# An antibody Fv against bacterial 6-carboxy-5,6,7,8-tetrahydropterin synthase

The starting design was an antibody Fv that sat against the helices and loops of bacterial 6-carboxy-5,6,7,8-tetrahydropterin synthase, mainly through its heavy chain. Nothing was tested at the bench; all structures and binding effects were computed.

Target sequence: MSLSTTSEIRVTRVVDFCAAHRYHSDALSEEENARLFGKCHRPHGHGHNYRLEVTVGGPVDPITGMVINLADLDRILREQVIDQLDHSFLNHDIDHFAAVVPTTENIVLWLVDMLEPVLGAIGVSLRHLRLHESDTLFAEVEL

Starting design: VH: EVQLVESGGGLVQPGGSLRLSCAASGYNIKHYKTNWVRQAPGKGLEWMGWIIAAGDAPIYADSVKGRFTFSLDTSKSTAYLQMNSLRAEDTAVYYCARIFHKRKFSYWGQGTLVTVSS VL: DIQMTQSPSSLSASVGDRVTITCKASQNIDWFLAWYQQKPGKAPKALIYSANSLESGVPYRFSGSGSGTDFTLTISSLQPEDFATYYCQQSYDKVYTFGQGTKVEIK

The predicted pose of the binder on its target:
């Protein structure tokens, strides 16, 4: 990797939300669902307090001294993440997750698709997401 | 900033075929159902079905099942409606829509007119 | 399919009137009901989701109520821009259905 003398600076914003989900796939029989997903397949679902770490990168603007305006980043995260996921039952409330098992991994992938174009449109790059399902379990992607 | 734009409408003879496009912008079409709804002149709204990139096959209303096919090209952010064996009663304005039942921000295109006339 | 029946089919009203439109489902749809407004030559515009929740930018004079099978759209004080056709729509089932519409006319 070749870097210019002006290095990219990364800024991380952390947001929290709660959501419920159930692990189920129509591509599997009920026996396969129960065996594979165990307690995560229980029909009434279960919930988590998620923590999302969003890392963006870009040059520091020489006039403002910022990589990204924090108010803009907070608005994007509110609109794309909080307003959609917070206090939701993912399988039922999010079209994508009616068909795709809402694992921590798949939620991260969905978040990349939601955030990357919006952040790119304002001149910064999404570099990393880490989604904590609990204090001891997270999924992440480097971009 | 979310926009849906239908295109491809026009005049077609009975028995003919036509493909409509629904170009989506401002969101990732892959993650949302794209609904097709039509409205015959002077009539109410008729839901035709929906498609989503992930999971099960598209859902079709009985009135169009077998004659109409939905498809997606997620790389072009576009949904398609292929209409075959068209009949006079298929004359309508055709809309694509992102419809939410539990969340804000349902969006509709402006529609494209299909006229089936002998 | 779940049938949605609106009443009345049409009504005439004056600016400032309270207008009530009802929608009945042929079976329980919980709260999975939306209301739309459509003006001539225009696409439908969503007003209400989840039976009683107002869409962004929709004036507070619009309200929705009901659950189960019986639902109501109310316009508390009709304005000139509210003369339109109104539709209910259920999303309880994978097969969505619209009501037949209610036309609200001047007079």

The prefixes H: and L: mark the binder's heavy and light chains, and unprefixed residues belong to the target. Numbering runs sequentially along each chain and follows no antibody scheme.

In CDR-H1, H:Lys30 formed a salt bridge with Asp113. H:His31 hydrogen-bonded to His96 and Asp113 and lay against Trp110, while H:Tyr32 reached Gln84 and Met114. H:Lys33 and the CDR-H2 residue H:Ile52 both met Asp95, and H:Asp56 sat near Asp26. His92 touched L:Phe32 of CDR-L1 and H:Lys102 of CDR-H3, which also paired with Asp93.

Each trial mutated the best design so far, called the parent sequence, and only improvements were carried forward.

## CDR-H1 and its neighbouring loops

Trial 1 combined H:p.Tyr32Phe, H:p.Lys33Pro and L:p.Phe32Gly. The tyrosine had hydrogen-bonded to Gln84, the lysine backbone had bonded to Asp95, and the phenylalanine had rested on His92. Due to these mutations, the predicted interaction was undermined, and the variant could not be placed reliably. Phenylalanine lacks the hydroxyl, proline the backbone NH and glycine the ring, so each may have cost a contact.

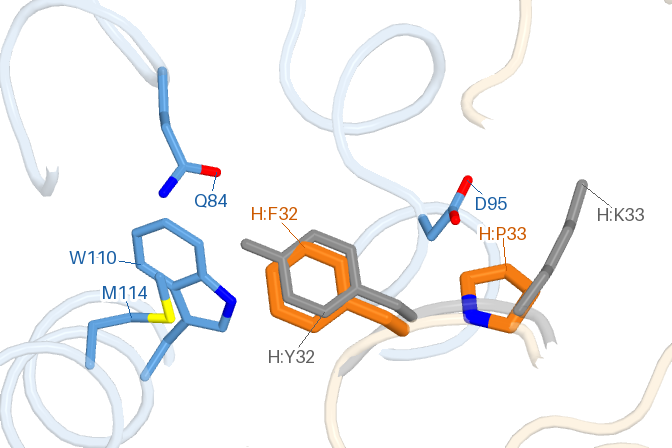
H:p.Tyr32Phe and H:p.Lys33Pro laid onto the parent's pose near Gln84, Asp95 and Met114, with old side chains gray, new ones orange and target residues blue. Dashes in these pictures mark polar contacts in a single prediction; the text counts only contacts that most of the models share.

Trial 2 made H:p.Lys30Tyr, H:p.Gly55Leu, H:p.Lys102Leu and H:p.Arg103Met. The lysines had paired with Asp113 and Asp93, while the glycine had grazed Ala99, and the arginine Gln84 and Asp93. Once these were in place, the Fv was predicted to bind more loosely. No dependable pose emerged, but removing three positive charges beside an acidic surface was a plausible cause.

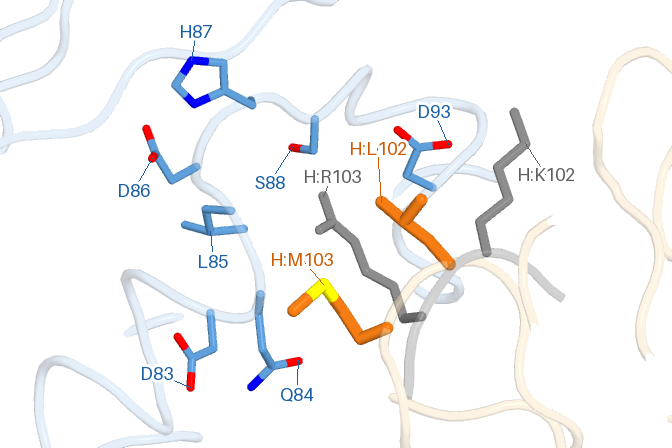
H:p.Arg103Met and H:p.Lys102Leu, with Gln84, Asp86 and Asp93.

Trial 3 introduced H:p.Tyr32Trp, H:p.Lys33Tyr and H:p.Ala54Gly. The first two sites had engaged Gln84, Met114 and Asp95, and the alanine had brushed His96, Ala99 and Val100. Given these mutations, the variant was expected to fall short of the parent sequence. Its placement was uncertain, though two adjacent, enlarged side chains may have crowded CDR-H1.

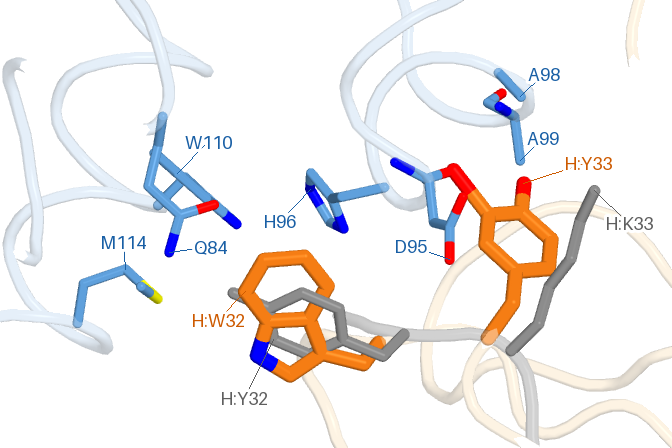
H:p.Tyr32Trp and H:p.Lys33Tyr, with Gln84, Asp95 and Met114.

Trial 4 brought together H:p.Asn28His, H:p.Lys30Gln, H:p.Ala54Leu and H:p.Arg103Lys. H:Lys30 had bridged to Asp113, whereas the others had only skimmed the target, H:Asn28 at that same aspartate. The modelled interaction weakened as a result. Neutral glutamine cannot keep a salt bridge, which may have mattered, but there was no trustworthy structure to check.

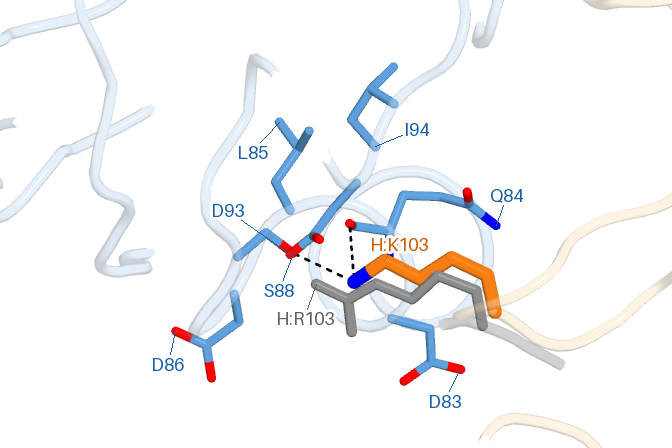
H:p.Arg103Lys, with Gln84, Asp86 and Asp93.

Trial 5 carried H:p.Lys30Asn, H:p.Ile52Lys, H:p.Phe100Val and L:p.Phe32His. H:Phe100 had no stable partner, while the others had touched Asp113, Asp95 and His92, respectively. With these substituted, predicted binding was looser and the pose unresolved. Any attraction between the new lysine and Asp95 apparently failed to offset the rest, including the charge removed opposite Asp113.

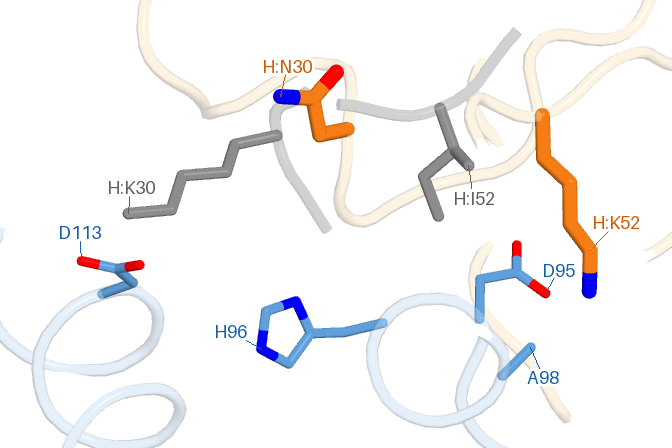
H:p.Ile52Lys and H:p.Lys30Asn, with Asp95 and Asp113.

Trial 6 tested H:p.Tyr32Trp, H:p.Ile52Glu and H:p.Phe100Tyr. The tyrosine had met Gln84 and Met114, the isoleucine Asp95, and the phenylalanine nothing consistently. Given this set, the variant was expected to bind less well than the parent sequence. Its contacts could not be assigned, although a glutamate beside Asp95 would invite repulsion.

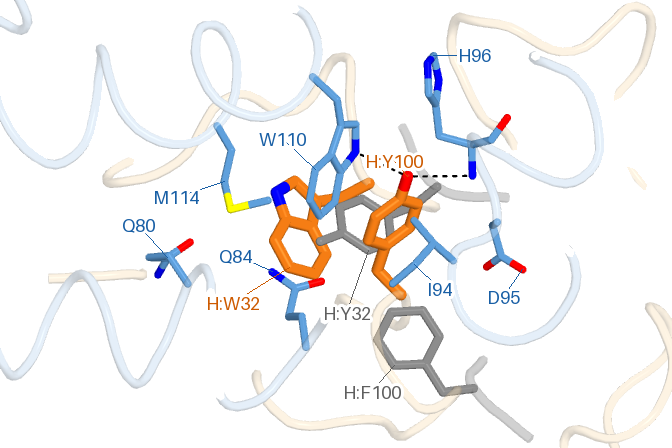
H:p.Tyr32Trp and H:p.Phe100Tyr, with Gln84, Trp110 and Met114.

Trial 7 applied H:p.His31Arg, H:p.Tyr32Arg and L:p.Phe32Tyr. The heavy-chain pair had hydrogen-bonded to His96, Asp113 and Gln84, and the light-chain ring had leaned on His92. Owing to these mutations, the computed interaction suffered, and no pose was convincing. Flexible arginines may have replaced rings poorly against the nonpolar Trp110 and Met114.

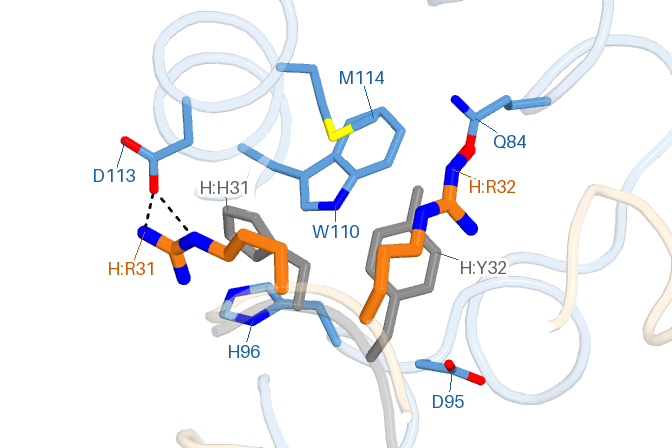
H:p.His31Arg and H:p.Tyr32Arg, with Gln84, His96, Trp110 and Asp113.

Trial 8 joined H:p.His31Arg and L:p.Phe32Tyr to H:p.Asp56Gly and H:p.Phe100Asp. It altered the partners of His96 and His92 again, along with the aspartate near Asp26 and a phenylalanine without a regular partner. Once so changed, the Fv was predicted to hold the target more loosely, in no clear orientation. Any relief of repulsion at Asp26 was presumably outweighed by the other mutations.

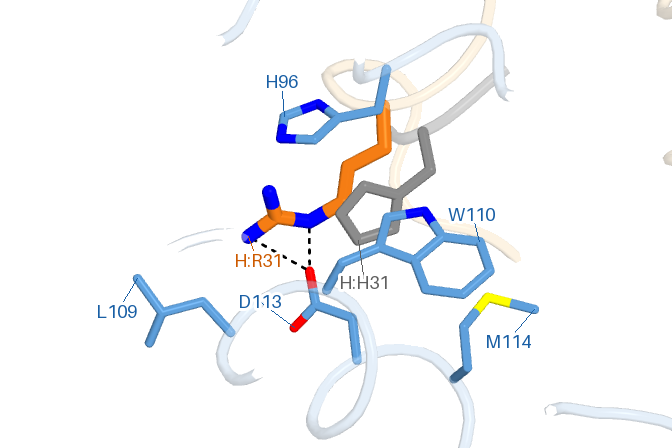
H:p.His31Arg, with His96, Trp110 and Asp113.

## The surface around His92 and Asp95

Trial 9 paired H:p.Gly55Lys with H:p.His101Asn, at sites that had only grazed Ala99 and His92, respectively. Given this pair, the variant was expected to surpass the parent sequence in binding, and it took over that role. H:Asn101 lay against His92 and hydrogen-bonded to Asp95, while H:Lys55 lightly touched Asp26 and Ala99. The L:Ser91 backbone gained a hydrogen bond to His92, and H:Asp56 no longer sat close to Asp26. Both the new bonds and the better charge balance could have helped, but neither mutation was tested alone.

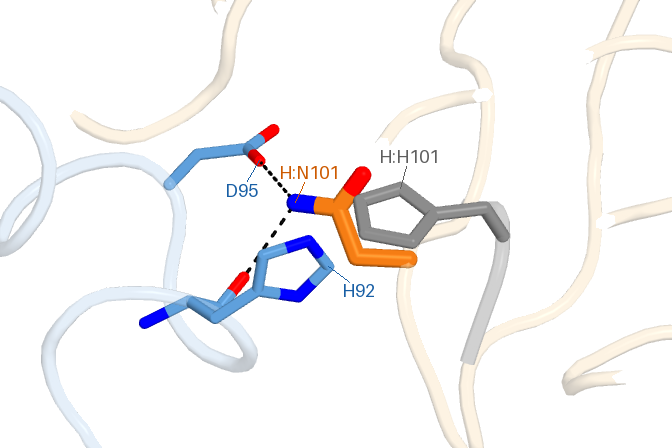
H:p.His101Asn, with His92 and Asp95.

Trial 10 made H:p.Tyr32Arg, H:p.Ala54Glu and L:p.Phe32Val. The tyrosine now only skimmed Gln84, Asp95 and Met114, the alanine bordered His96, Ala99 and Val100, and the phenylalanine still met His92. Due to these mutations, the predicted interaction was severely undermined, leaving no reliable pose. An extra carboxylate near an acidic surface and the missing ring at His92 were both possible causes.

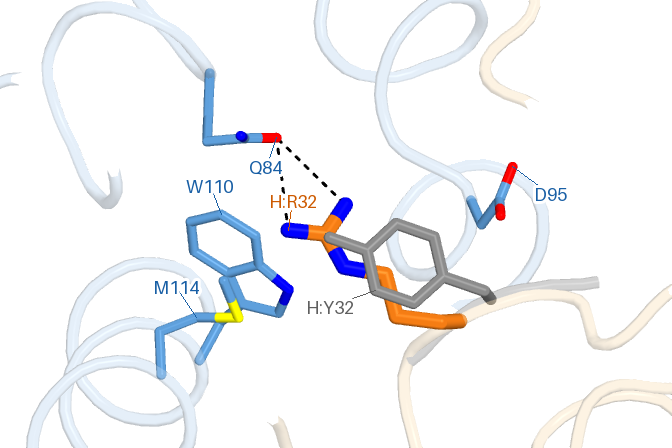
H:p.Tyr32Arg, with Gln84, Asp95 and Met114.

Trial 11 introduced H:p.Lys33Ile, H:p.Asn101Arg and H:p.Phe105Lys. The lysine backbone and the asparagine had both bonded to Asp95, and the phenylalanine had no lasting contact. Once these were in place, the Fv was predicted to bind more tightly, and it became the parent sequence.

H:Arg101 formed a salt bridge with Asp95, rested on His92 and hydrogen-bonded to the backbones of Asn91 and His92. H:Ile33 preserved the Asp95 contacts, and H:Lys105 found no partner. L:Lys94 gained a bond to the Ala98 backbone, while H:His31 traded Trp110 for Met114. Arginine's reach and multiple hydrogen-bond donors offered the likeliest explanation, though its share was not isolated.

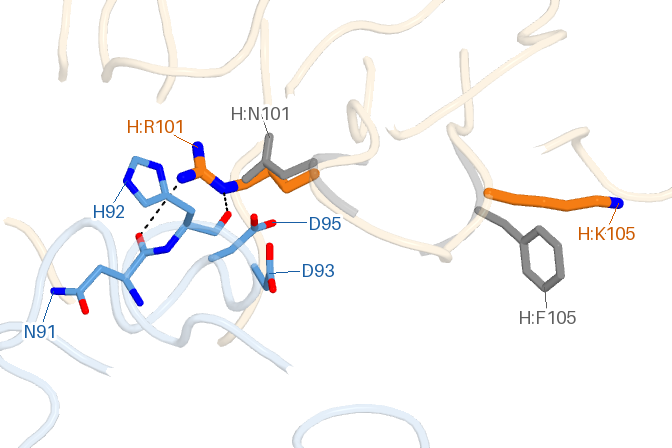
H:p.Asn101Arg and H:p.Phe105Lys, with Asn91, His92 and Asp95.

Trial 12 combined L:p.Phe32His and L:p.Ser91Arg. The phenylalanine had pressed against His92, which the serine by now only brushed. Given these mutations, the variant was expected to roughly equal the parent sequence, which was retained. L:His32 kept the packing and added a hydrogen bond to His92, while L:Arg91 stayed marginal. The new bond may only have repaid the cost of taking a polar ring out of water.

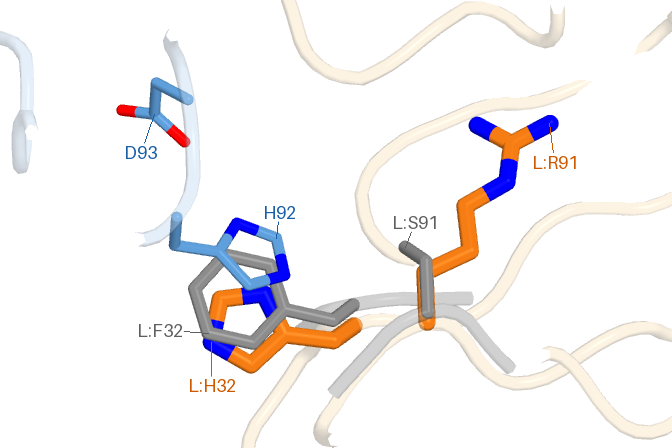
L:p.Phe32His and L:p.Ser91Arg, with His92 and Asp93.

## The stretch from Asp86 to Val100

Trial 13 tested H:p.Ala54Arg and L:p.Phe32Asn. The alanine had sat at the edge of His96, Ala99 and Val100, and the phenylalanine on His92. As a result of the pair, the modelled interaction was greatly weakened. H:Arg54 lay against His96 and Val100, and H:His31 regained bonds to His96 but left Met114. L:Asn32 scarcely reached His92, and H:Lys102 lost contact with Ser88. Losing the ring, or shifting to accommodate the arginine, may have cost more than the new contacts returned.

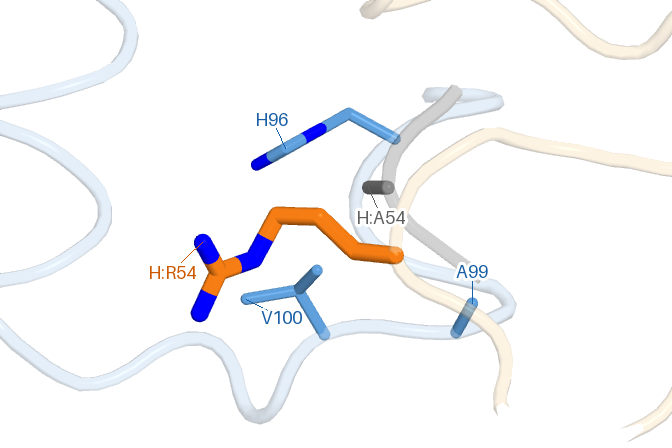
H:p.Ala54Arg, with His96, Ala99 and Val100.

Trial 14 applied H:p.His31Arg, H:p.Ile33Arg, H:p.Lys102His and H:p.Arg103His. H:His31 had rested on Asp113 and Met114, and H:Ile33 on Asp95. H:Lys102 had bonded to the Asp86 and His87 backbones, while H:Arg103 had no consistent partner. With these installed, binding was predicted to be far looser, and the pose was indeterminate. Bulky arginines may have fitted CDR-H1 poorly despite their complementary charge.

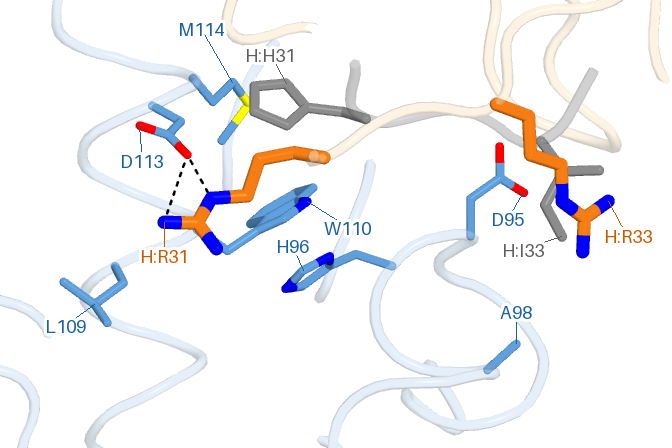
H:p.His31Arg and H:p.Ile33Arg, with Asp95, Asp113 and Met114.

Trial 15 carried H:p.Ile33Asp, H:p.Arg103Tyr and L:p.Phe32Met. The isoleucine had held Asp95 and the phenylalanine His92, with the arginine unengaged. Given these mutations, the variant was expected to fall far short of the parent sequence. No credible complex was obtained, but placing an aspartate against Asp95 probably brought repulsion.

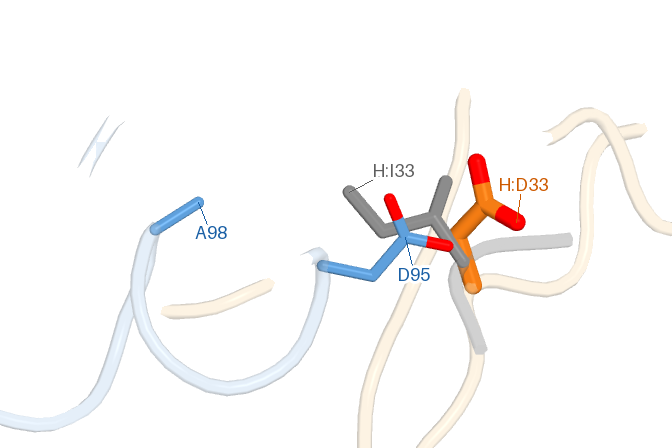
H:p.Ile33Asp, with Asp95 and Ala98.

Trial 16 made H:p.Ile33Leu, H:p.Ile52Val, H:p.Ala54Phe and L:p.Phe32Tyr. Both isoleucines had touched Asp95, the alanine had skirted His96, Ala99 and Val100, and the phenylalanine had met His92. Due to this set, the computed interaction deteriorated sharply.

H:Leu33 kept the Asp95 contacts, H:Phe54 lay on His96 and Val100, L:Tyr32 bonded to Asp93, and H:His31 returned to His96 and Trp110. However, H:Val52 hardly reached Asp95, and L:Lys94 lost its bond to Ala98. The contacts did not explain so large a drop, although bulk at H:54 was a feature shared with trial 13.

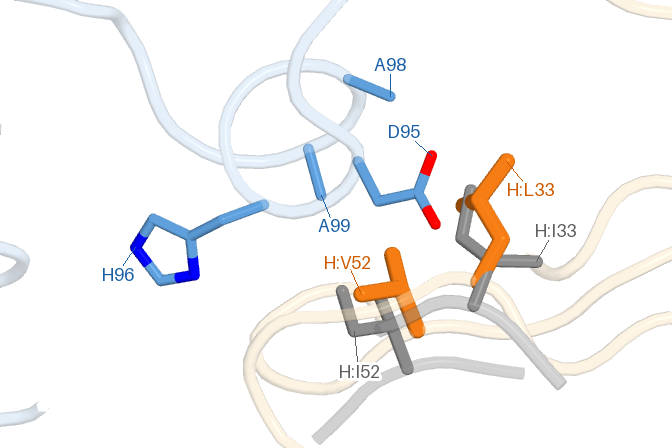
H:p.Ile33Leu and H:p.Ile52Val, with Asp95, Ala98 and Ala99.

Trial 17 brought together H:p.Ala57Val, H:p.Phe100Asn, H:p.Lys102Gly and L:p.Tyr92Glu. Only the lysine had engaged the target steadily, bonding to the Asp86 and His87 backbones and lying along Ser88 and Asp93. Once these were in place, the Fv was predicted to bind more tightly, and the mutations were kept.

H:Gly102 merely grazed Asp93, as L:Glu92 did His92, and the other two sites remained unengaged. H:Arg103 gained a bond to the Asp86 backbone, while H:Arg101 lost its bond to the His92 backbone. Glycine may have let CDR-H3 settle differently, but the contacts alone did not account for the gain.

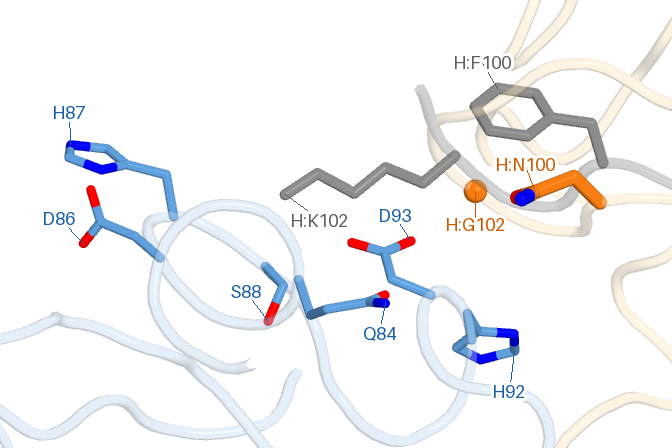
H:p.Lys102Gly and H:p.Phe100Asn, with Asp86, His87, Ser88 and Asp93.

## The whole interface

The best design came from trial 17 and accumulated the mutations of trials 9, 11 and 17, with arginine superseding asparagine at H:101. It was predicted to bind far better than the starting design, although confidence in its modelled interface was only moderate.

Final design: VH: EVQLVESGGGLVQPGGSLRLSCAASGYNIKHYITNWVRQAPGKGLEWMGWIIAAKDVPIYADSVKGRFTFSLDTSKSTAYLQMNSLRAEDTAVYYCARINRGRKKSYWGQGTLVTVSS VL: DIQMTQSPSSLSASVGDRVTITCKASQNIDWFLAWYQQKPGKAPKALIYSANSLESGVPYRFSGSGSGTDFTLTISSLQPEDFATYYCQQSEDKVYTFGQGTKVEIK

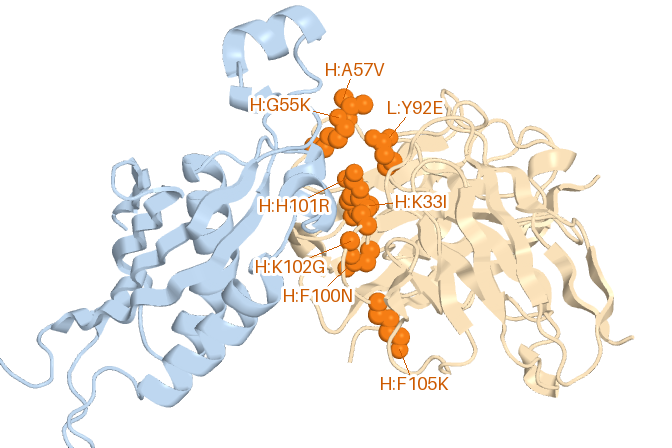
The final complex, with the target pale blue, the binder pale orange and side chains that differ from the start as orange spheres.

The predictions favoured a binder centred on His92 and Asp95. In the final model, H:Arg101 and the L:Phe32 ring lay against His92, though the arginine's earlier salt bridge was no longer evident. H:Ile33 and H:Ile52 supplied aliphatic packing at Asp95, with a backbone hydrogen bond from H:33, and H:His31 rested on Asp113 and Met114.

Around that centre they favoured long, basic side chains: H:Lys30 at Asp113, L:Lys94 at Asp26 and the Ala98 backbone, H:Arg103 at Ser88 and the Asp86 backbone, and H:Lys55 at Ala99. They also supported keeping tyrosine at H:32 and alanine at H:54, and they allowed glycine at H:102.

Because every trial changed several residues, these preferences remain inferences. On that footing, the predictions favoured avoiding acids beside Asp95, arginine at H:31 to H:33, a neutral residue at H:30, bulk at H:54 and loss of the ring at L:32.